A tryptophan on a β-strand marked the site on the target, a COMM domain-containing protein from hard ticks (Ixodidae). The starting design, a 69-residue minibinder, laid its helix across this tryptophan and neighbouring hydrophobic residues, and paired one strand with a target loop. Every structure and binding outcome here was predicted, and none was measured.

Target: MEVASSAPSLSLLSKFPVDRAEKYLDTVVSSLCTGQRGPSFQQCSQVWSLTEFWHSNDAWRAFLLDPDERLLDVLPATHQAVVRKVTENRQEDIVRQRLHKTDNIGARILTDLDWRVKLVLGSDTVANLGVPLANLSLCMDDEVVDVEMSITEVERLISSLEAAHKALTQFSV

Starting binder: SVAEVSVRVVTDPDGRPAVIIEIRSADDDDEDYRRLIRLLFDDDDDGMSFEDRIERFKDILIEIADELN

In silico complex, binder last:
Amino acid sequence: MEVASSAPSLSLLSKFPVDRAEKYLDTVVSSLCTGQRGPSFQQCSQVWSLTEFWHSNDAWRAFLLDPDERLLDVLPATHQAVVRKVTENRQEDIVRQRLHKTDNIGARILTDLDWRVKLVLGSDTVANLGVPLANLSLCMDDEVVDVEMSITEVERLISSLEAAHKALTQFSV
Amino acid sequence: SVAEVSVRVVTDPDGRPAVIIEIRSADDDDEDYRRLIRLLFDDDDDGMSFEDRIERFKDILIEIADELN
Repeated sequence: MEVASSAPSLSLLSKFPVDRAEKYLDTVVSSLCTGQRGPSFQQCSQVWSLTEFWHSNDAWRAFLLDPDERLLDVLPATHQAVVRKVTENRQEDIVRQRLHKTDNIGARILTDLDWRVKLVLGSDTVANLGVPLANLSLCMDDEVVDVEMSITEVERLISSLEAAHKALTQFSV
Repeated sequence: SVAEVSVRVVTDPDGRPAVIIEIRSADDDDEDYRRLIRLLFDDDDDGMSFEDRIERFKDILIEIADELN
């Protein structure tokens, strides 16, 4: 049951002191709402296993998109106050994200990938002549979605895939 | 670009591991809006393991990174 899964995972927040719990939640909100980098496992590994880390991230993302105050009963009052503080402070961003969540509600299987390199020849906002960018054409169920990525973004994706693979190898024994 | 990428490990309905790659990218027409693209990598339907599919995707990304240098 998804609700039952969410409640134990939300309670993991109580393993942080209040100030670290606040920082963690603010980082989750930023990742969800503005596209900034999410919490790092390295920062959380002193209190969570890798599995706990992923479950907590998933549970808090789901809570922020569809909150149910009754789920907070699994937390001490101090941590409930932190959740309310963060959600109130970030309310405008969270509401905006809830309005956009249906654009890509399900994961889709990638059936084909094409790519090409482009050079930036001019821009109203940036005078970066000759900067190379990659255009990735992601084919999903006969739909094609184009994503433009810099070398930094491509390298970040590679690093994230390597971290995920390493984590999966740890649990396959 | 301003794309953010994250990778999540999830469990499919059969209890097997799978990976979701999330890409957030800016909409050309609305600076406050960020599109979320979710890609699922599992081993259910095509005979390849999810690890093999992820590795193939990573190899392509390495080629792209080499070309961007």

## Trial 1

Relative to the starting binder, asparagine in place of Asp32, arginine in place of Tyr33 and proline in place of Arg34 left predicted binding about the same. These loop positions made no lasting target contact before or after, and the mutations were dropped.

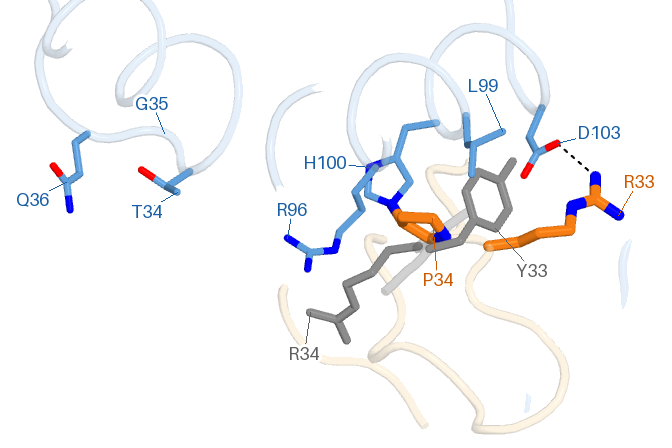
Arginine at binder position 33 and proline at 34 near target Gln36, Arg96 and His100, with old side chains gray, new ones orange and target residues blue. Only one of the repeated predictions is pictured each time, with dashes for its possible hydrogen bonds; some don't hold up in repeat predictions, and the text doesn't count them.

## Trial 2

Glutamine in place of Ile37, phenylalanine in place of Glu67 and valine in place of Leu68 were predicted to be detrimental to binding. Phe67 added target Val117, but polar Gln37 lost target Met140, and the shorter Val68 lost target Leu133 and Ala134. Reduced hydrophobic coverage may have outweighed the gain.

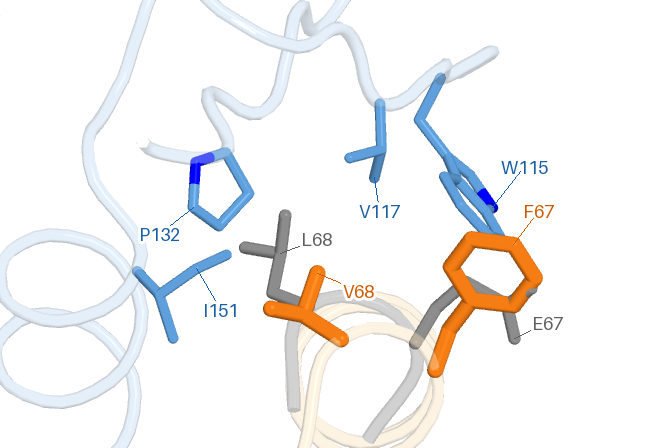
Valine at binder position 68 and phenylalanine at 67, with target Trp115, Val117, Pro132 and Ile151.

## Trial 3

Valine in place of Ile21, proline in place of Arg38 and asparagine in place of Ala65 left a far weaker predicted binder. It could not be placed reliably on the target. Binder Arg38 had formed backbone hydrogen bonds with target Arg108. Proline lacks an amide hydrogen and may have broken this pairing, although its effect was not isolated.

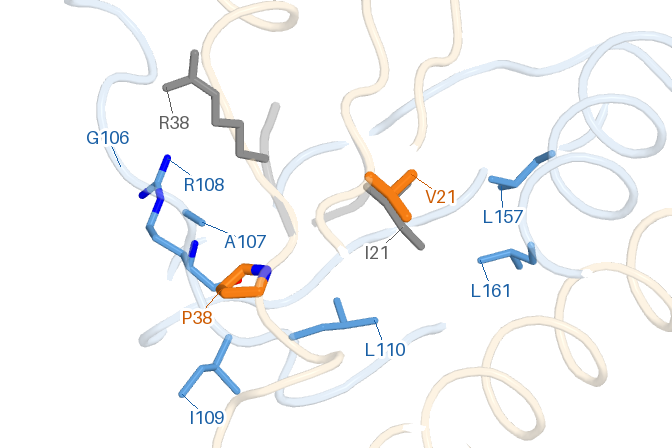
Proline at binder position 38 and valine at 21, overlaid on the earlier pose near target Arg108 and Leu161.

## Trial 4

Introducing valine in place of Ser6, proline in place of Arg34 and arginine in place of Leu36 improved predicted binding. Val6 stayed off the interface, but the previously unengaged position 34 now nestled among target Phe41, Leu50, Phe53 and Trp54. Arg36 also reached that tryptophan, despite the like charge of target Arg61 nearby.

Proline's nonpolar ring suited this aromatic patch, yet it had made no such contact in trial 1, so its benefit probably depended on the surrounding sequence. This variant became the best design so far.

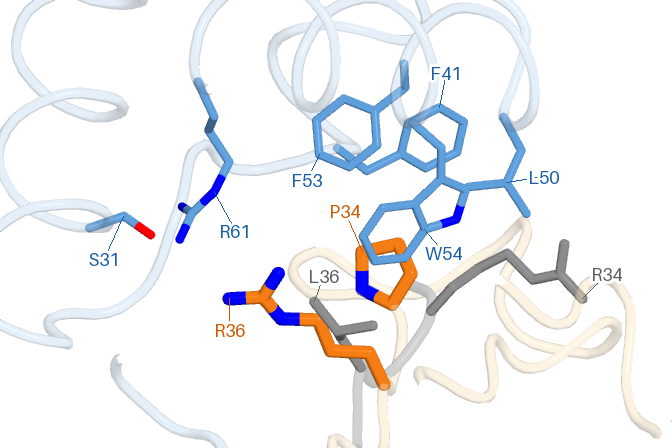
Proline at binder position 34 and arginine at 36, with target Phe41, Leu50, Phe53, Trp54 and Arg61.

## Trial 5

Methionine in place of Ala3 and phenylalanine in place of Ser25 seemed to help predicted binding. Met3 reached target Leu50, Thr51 and Trp54, where alanine had been out of contact. Phe25 rested against target Val147, whereas serine had only grazed target Leu50. Either larger side chain could have helped by burying nonpolar surface, and both were carried forward in the best design so far.

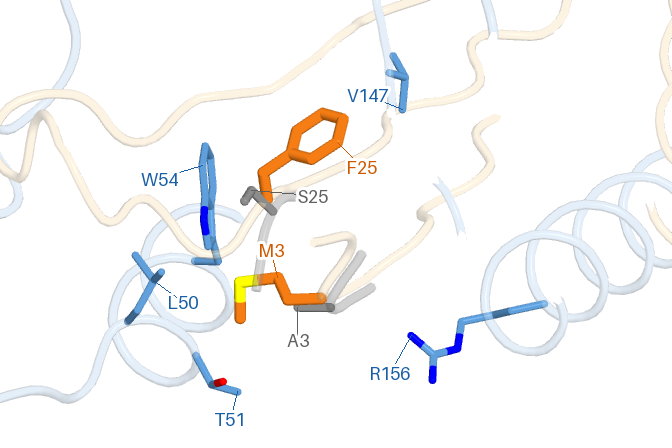
Methionine at binder position 3 and phenylalanine at 25, with target Leu50, Thr51, Trp54 and Val147.

## Trial 6

Valine in place of Ile21, threonine in place of Leu40 and arginine in place of Glu55 were a predicted impairment to binding. Val21 only brushed target Leu161. Thr40 lost leucine's close fit against target Ala107 and Ile109, along with its backbone pairing to target Arg108. Binder position 55 stayed clear of the interface, suggesting that the smaller side chains were responsible.

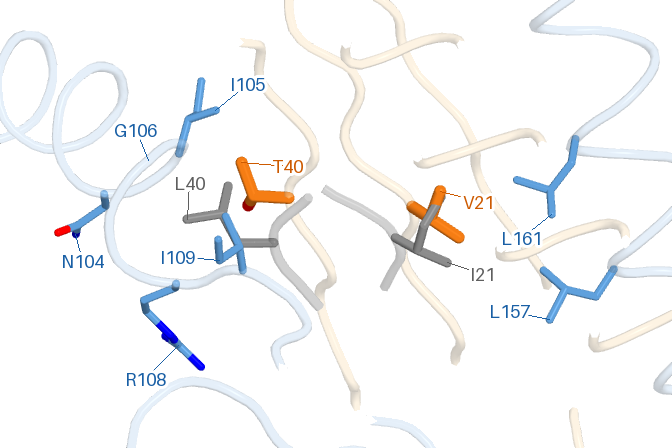
Threonine at binder position 40 and valine at 21, with target Arg108, Ile109 and Leu161.

## Trial 7

Compared with the best design so far, a variant with phenylalanine in place of Tyr33, aspartate in place of Ile54 and arginine in place of Ala65 was predicted to bind far worse. Phe33 kept target Arg37 but lost target Ser40. Asp54 exchanged hydrophobic contact with target Leu161 for a hydrogen bond to target His165, while Arg65 pressed against target Ile151, Glu155 and Ile158. Placing charges beside this largely nonpolar surface may have been costly.

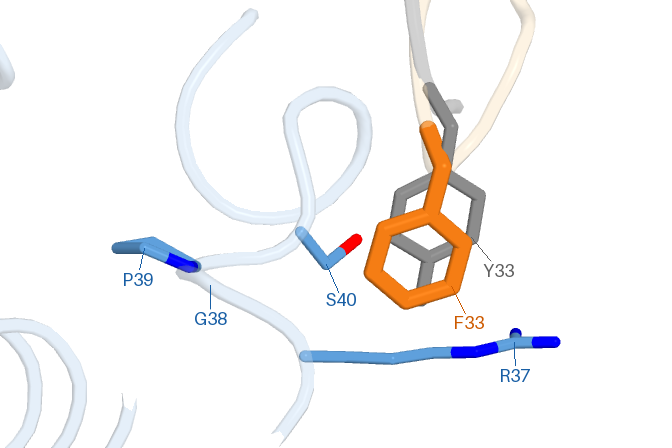
Phenylalanine at binder position 33, beside target Arg37 and Ser40.

## Trial 8

Isoleucine in place of Val7, lysine in place of Glu22 and leucine in place of Phe57 were very detrimental to modelled binding. Ile7 added target Leu161, and Lys22 formed a salt bridge with target Asp58. However, Leu57 retained only Leu161, where phenylalanine had also spanned target Leu110, Leu113 and Leu157. Underfilling this leucine cluster was a plausible cause.

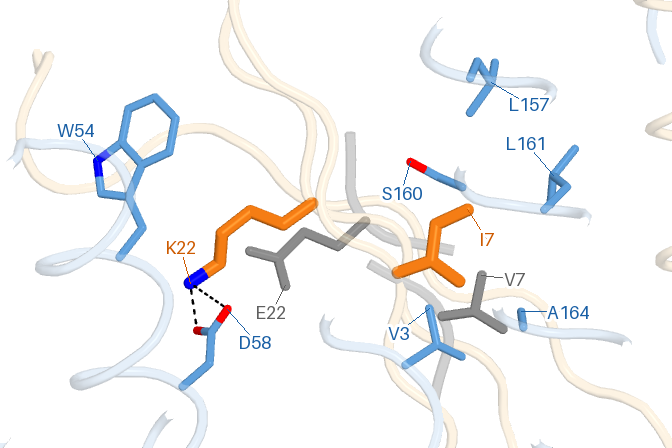
Isoleucine at binder position 7 and lysine at 22, with target Asp58, Ser160, Leu161 and Ala164.

## Trial 9

Asparagine in place of Asp32 and phenylalanine in place of Leu61 left a binder of about equal predicted strength. Phe61 kept target Val154, Leu157 and Ile158 and extended to Leu113 and Leu136. Asn32 lost hydrogen bonds to target Ser40 and Phe41. The effects may have cancelled or both been small, and neither mutation was kept.

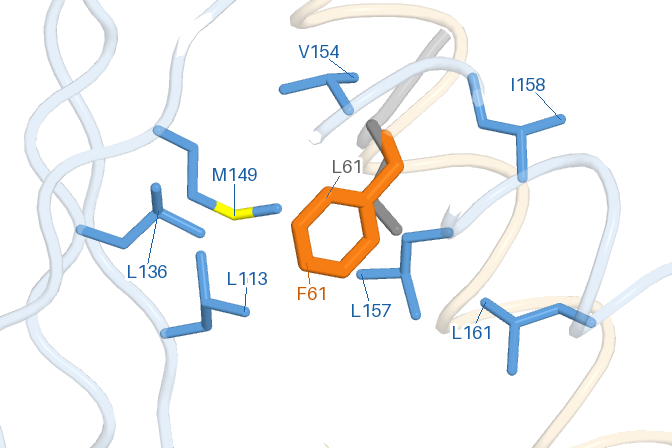
Phenylalanine at binder position 61, among target Leu113, Leu136, Val154, Leu157 and Ile158.

## Trial 10

Introducing phenylalanine in place of Leu61 and arginine in place of Glu63 brought a decline in predicted binding. Phe61 made the same contacts as in trial 9, but Arg63 only skimmed target Trp115, against which glutamate had rested. The comparison pointed to Arg63, although Phe61 was never tested alone.

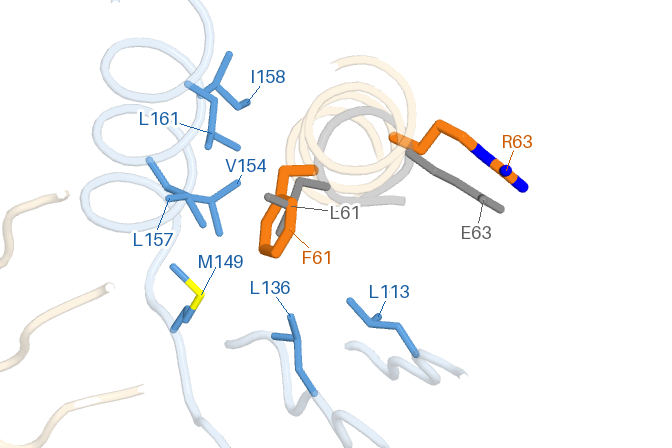
Phenylalanine at binder position 61 and arginine at 63, with target Leu113, Leu136 and Ile158.

## Trial 11

Phenylalanine in place of Val7, leucine in place of Val19 and tryptophan in place of Phe57 seemed to hurt predicted binding severely. Trp57 kept the target's leucine cluster and added Leu138, Phe7 traded target Ser160 for Val3, Ala163 and Ala167, and Leu19 added target Ala164. These gains did not explain the outcome, though the combined bulk may have crowded the interface.

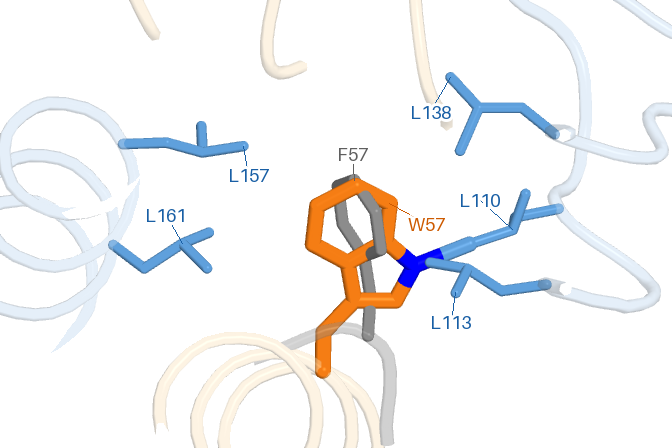
Tryptophan at binder position 57, among target Leu110, Leu113, Leu138, Leu157 and Leu161.

## Trial 12

Aspartate in place of Arg24 and proline in place of Glu31 impaired computed binding. Asp24 still touched target Trp54, but the charge reversal removed a salt bridge to target Asp58. Pro31 lost backbone hydrogen bonding with target Gln42. Either loss could have contributed.

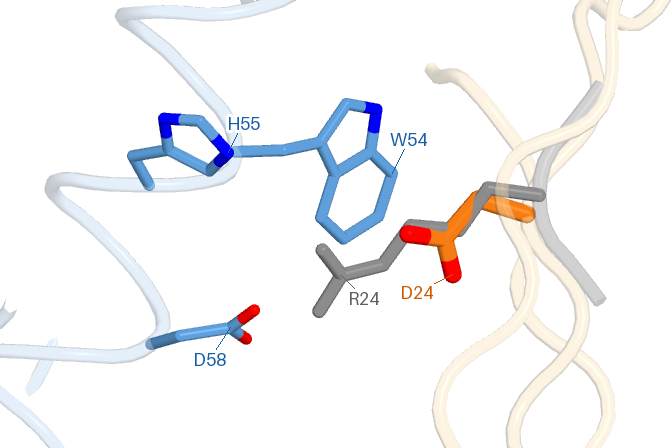
Aspartate at binder position 24, with target Trp54, His55 and Asp58.

## Trial 13

Against the best design so far, a variant with valine in place of Ile21 and alanine in place of Asp42 was predicted to bind worse. Val21 still met target Leu161, and Ala42 gave up only a marginal contact with target Ile109, so local contacts explained little. Every variant carrying Val21 had fared worse in the predictions, but always with other mutations.

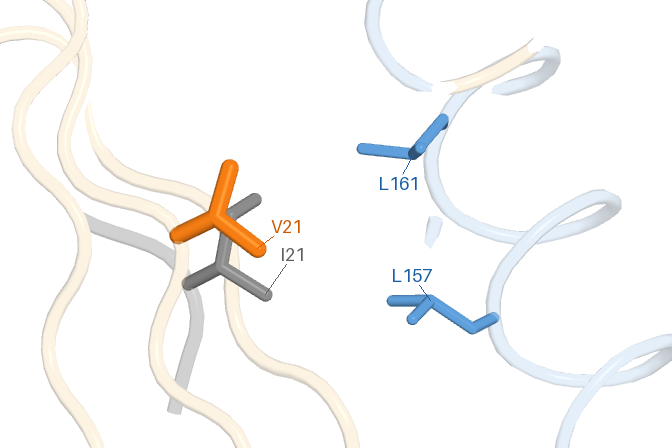
Valine at binder position 21, beside target Leu157 and Leu161.

## Trial 14

Alanine in place of Lys58 and valine in place of Ile64 were predicted to be unfavorable for binding. Ala58 kept target Leu161 but lost Ile158 and Glu162, which lysine's long, positively tipped chain had suited. Val64 retained target Trp115 and Leu136, making binder position 58 the more evident suspect.

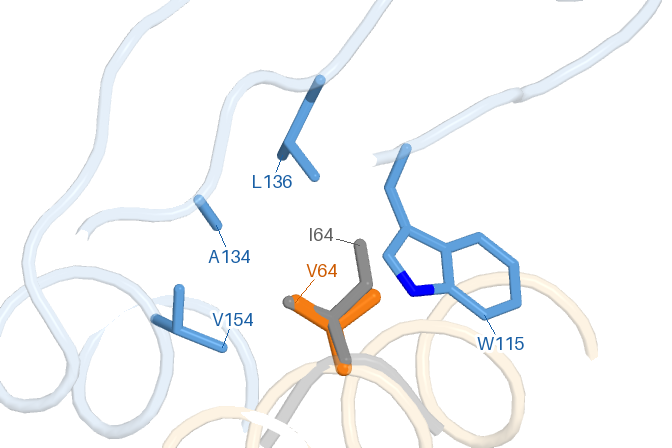
Valine at binder position 64, with target Trp115 and Leu136.

## Trial 15

Tryptophan in place of Thr11, tyrosine in place of Arg35 and glycine in place of Leu61 left a much weaker predicted binder. No dependable arrangement on the target emerged. Thr11 had been peripheral, and Arg35 had hydrogen-bonded to the backbone of target Asp146. Glycine removed the side chain covering target Val154, Leu157 and Ile158 and may have loosened the binder's helix, but the causes could not be separated.

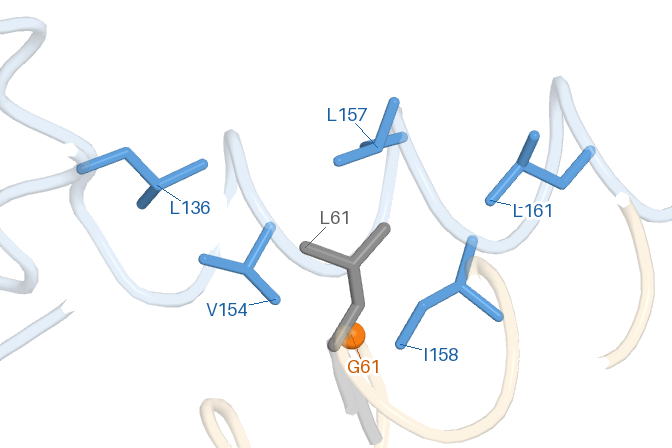
Glycine at binder position 61, overlaid on the earlier pose beside target Val154, Leu157 and Ile158.

## Final design

The overall best came from trial 5 and carried Met3, Val6, Phe25, Pro34 and Arg36. It was predicted to bind far better than the starting binder, with a confidently modelled interface.

Final binder: SVMEVVVRVVTDPDGRPAVIIEIRFADDDDEDYPRRIRLLFDDDDDGMSFEDRIERFKDILIEIADELN

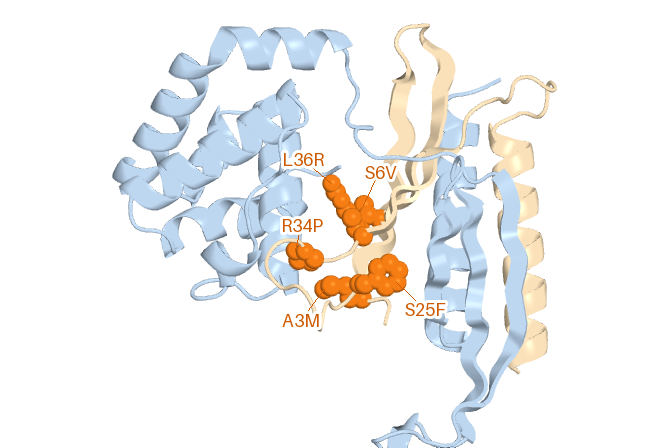
The final complex, with the target pale blue, the binder pale orange and side chains that differ from the start as orange spheres.

## What the predictions favored

Because mutations came in groups, preferences at single positions remained inferences. On the binder's helix, the predictions favored hydrophobic side chains fitted to the target surface running from Trp115 to Leu161: isoleucine at 54 and 64, phenylalanine at 57, leucine or phenylalanine at 61, and leucine at 68. Lys58, Glu63 and a small Ala65 completed this face.

On the binder's strands, they favored hydrophobic Ile21, Ile37 and Leu40, backbone pairing of positions 38 and 40 with target Arg108, and a positive charge at 24 opposite target Asp58. The predicted gains came with nonpolar side chains on previously unused surface: Pro34 and Met3 around target Trp54, and Phe25 against target Val147.

The predictions argued against shortening the hydrophobic anchors or making them polar, enlarging several of them at once, and placing proline where the backbone hydrogen-bonded to the target.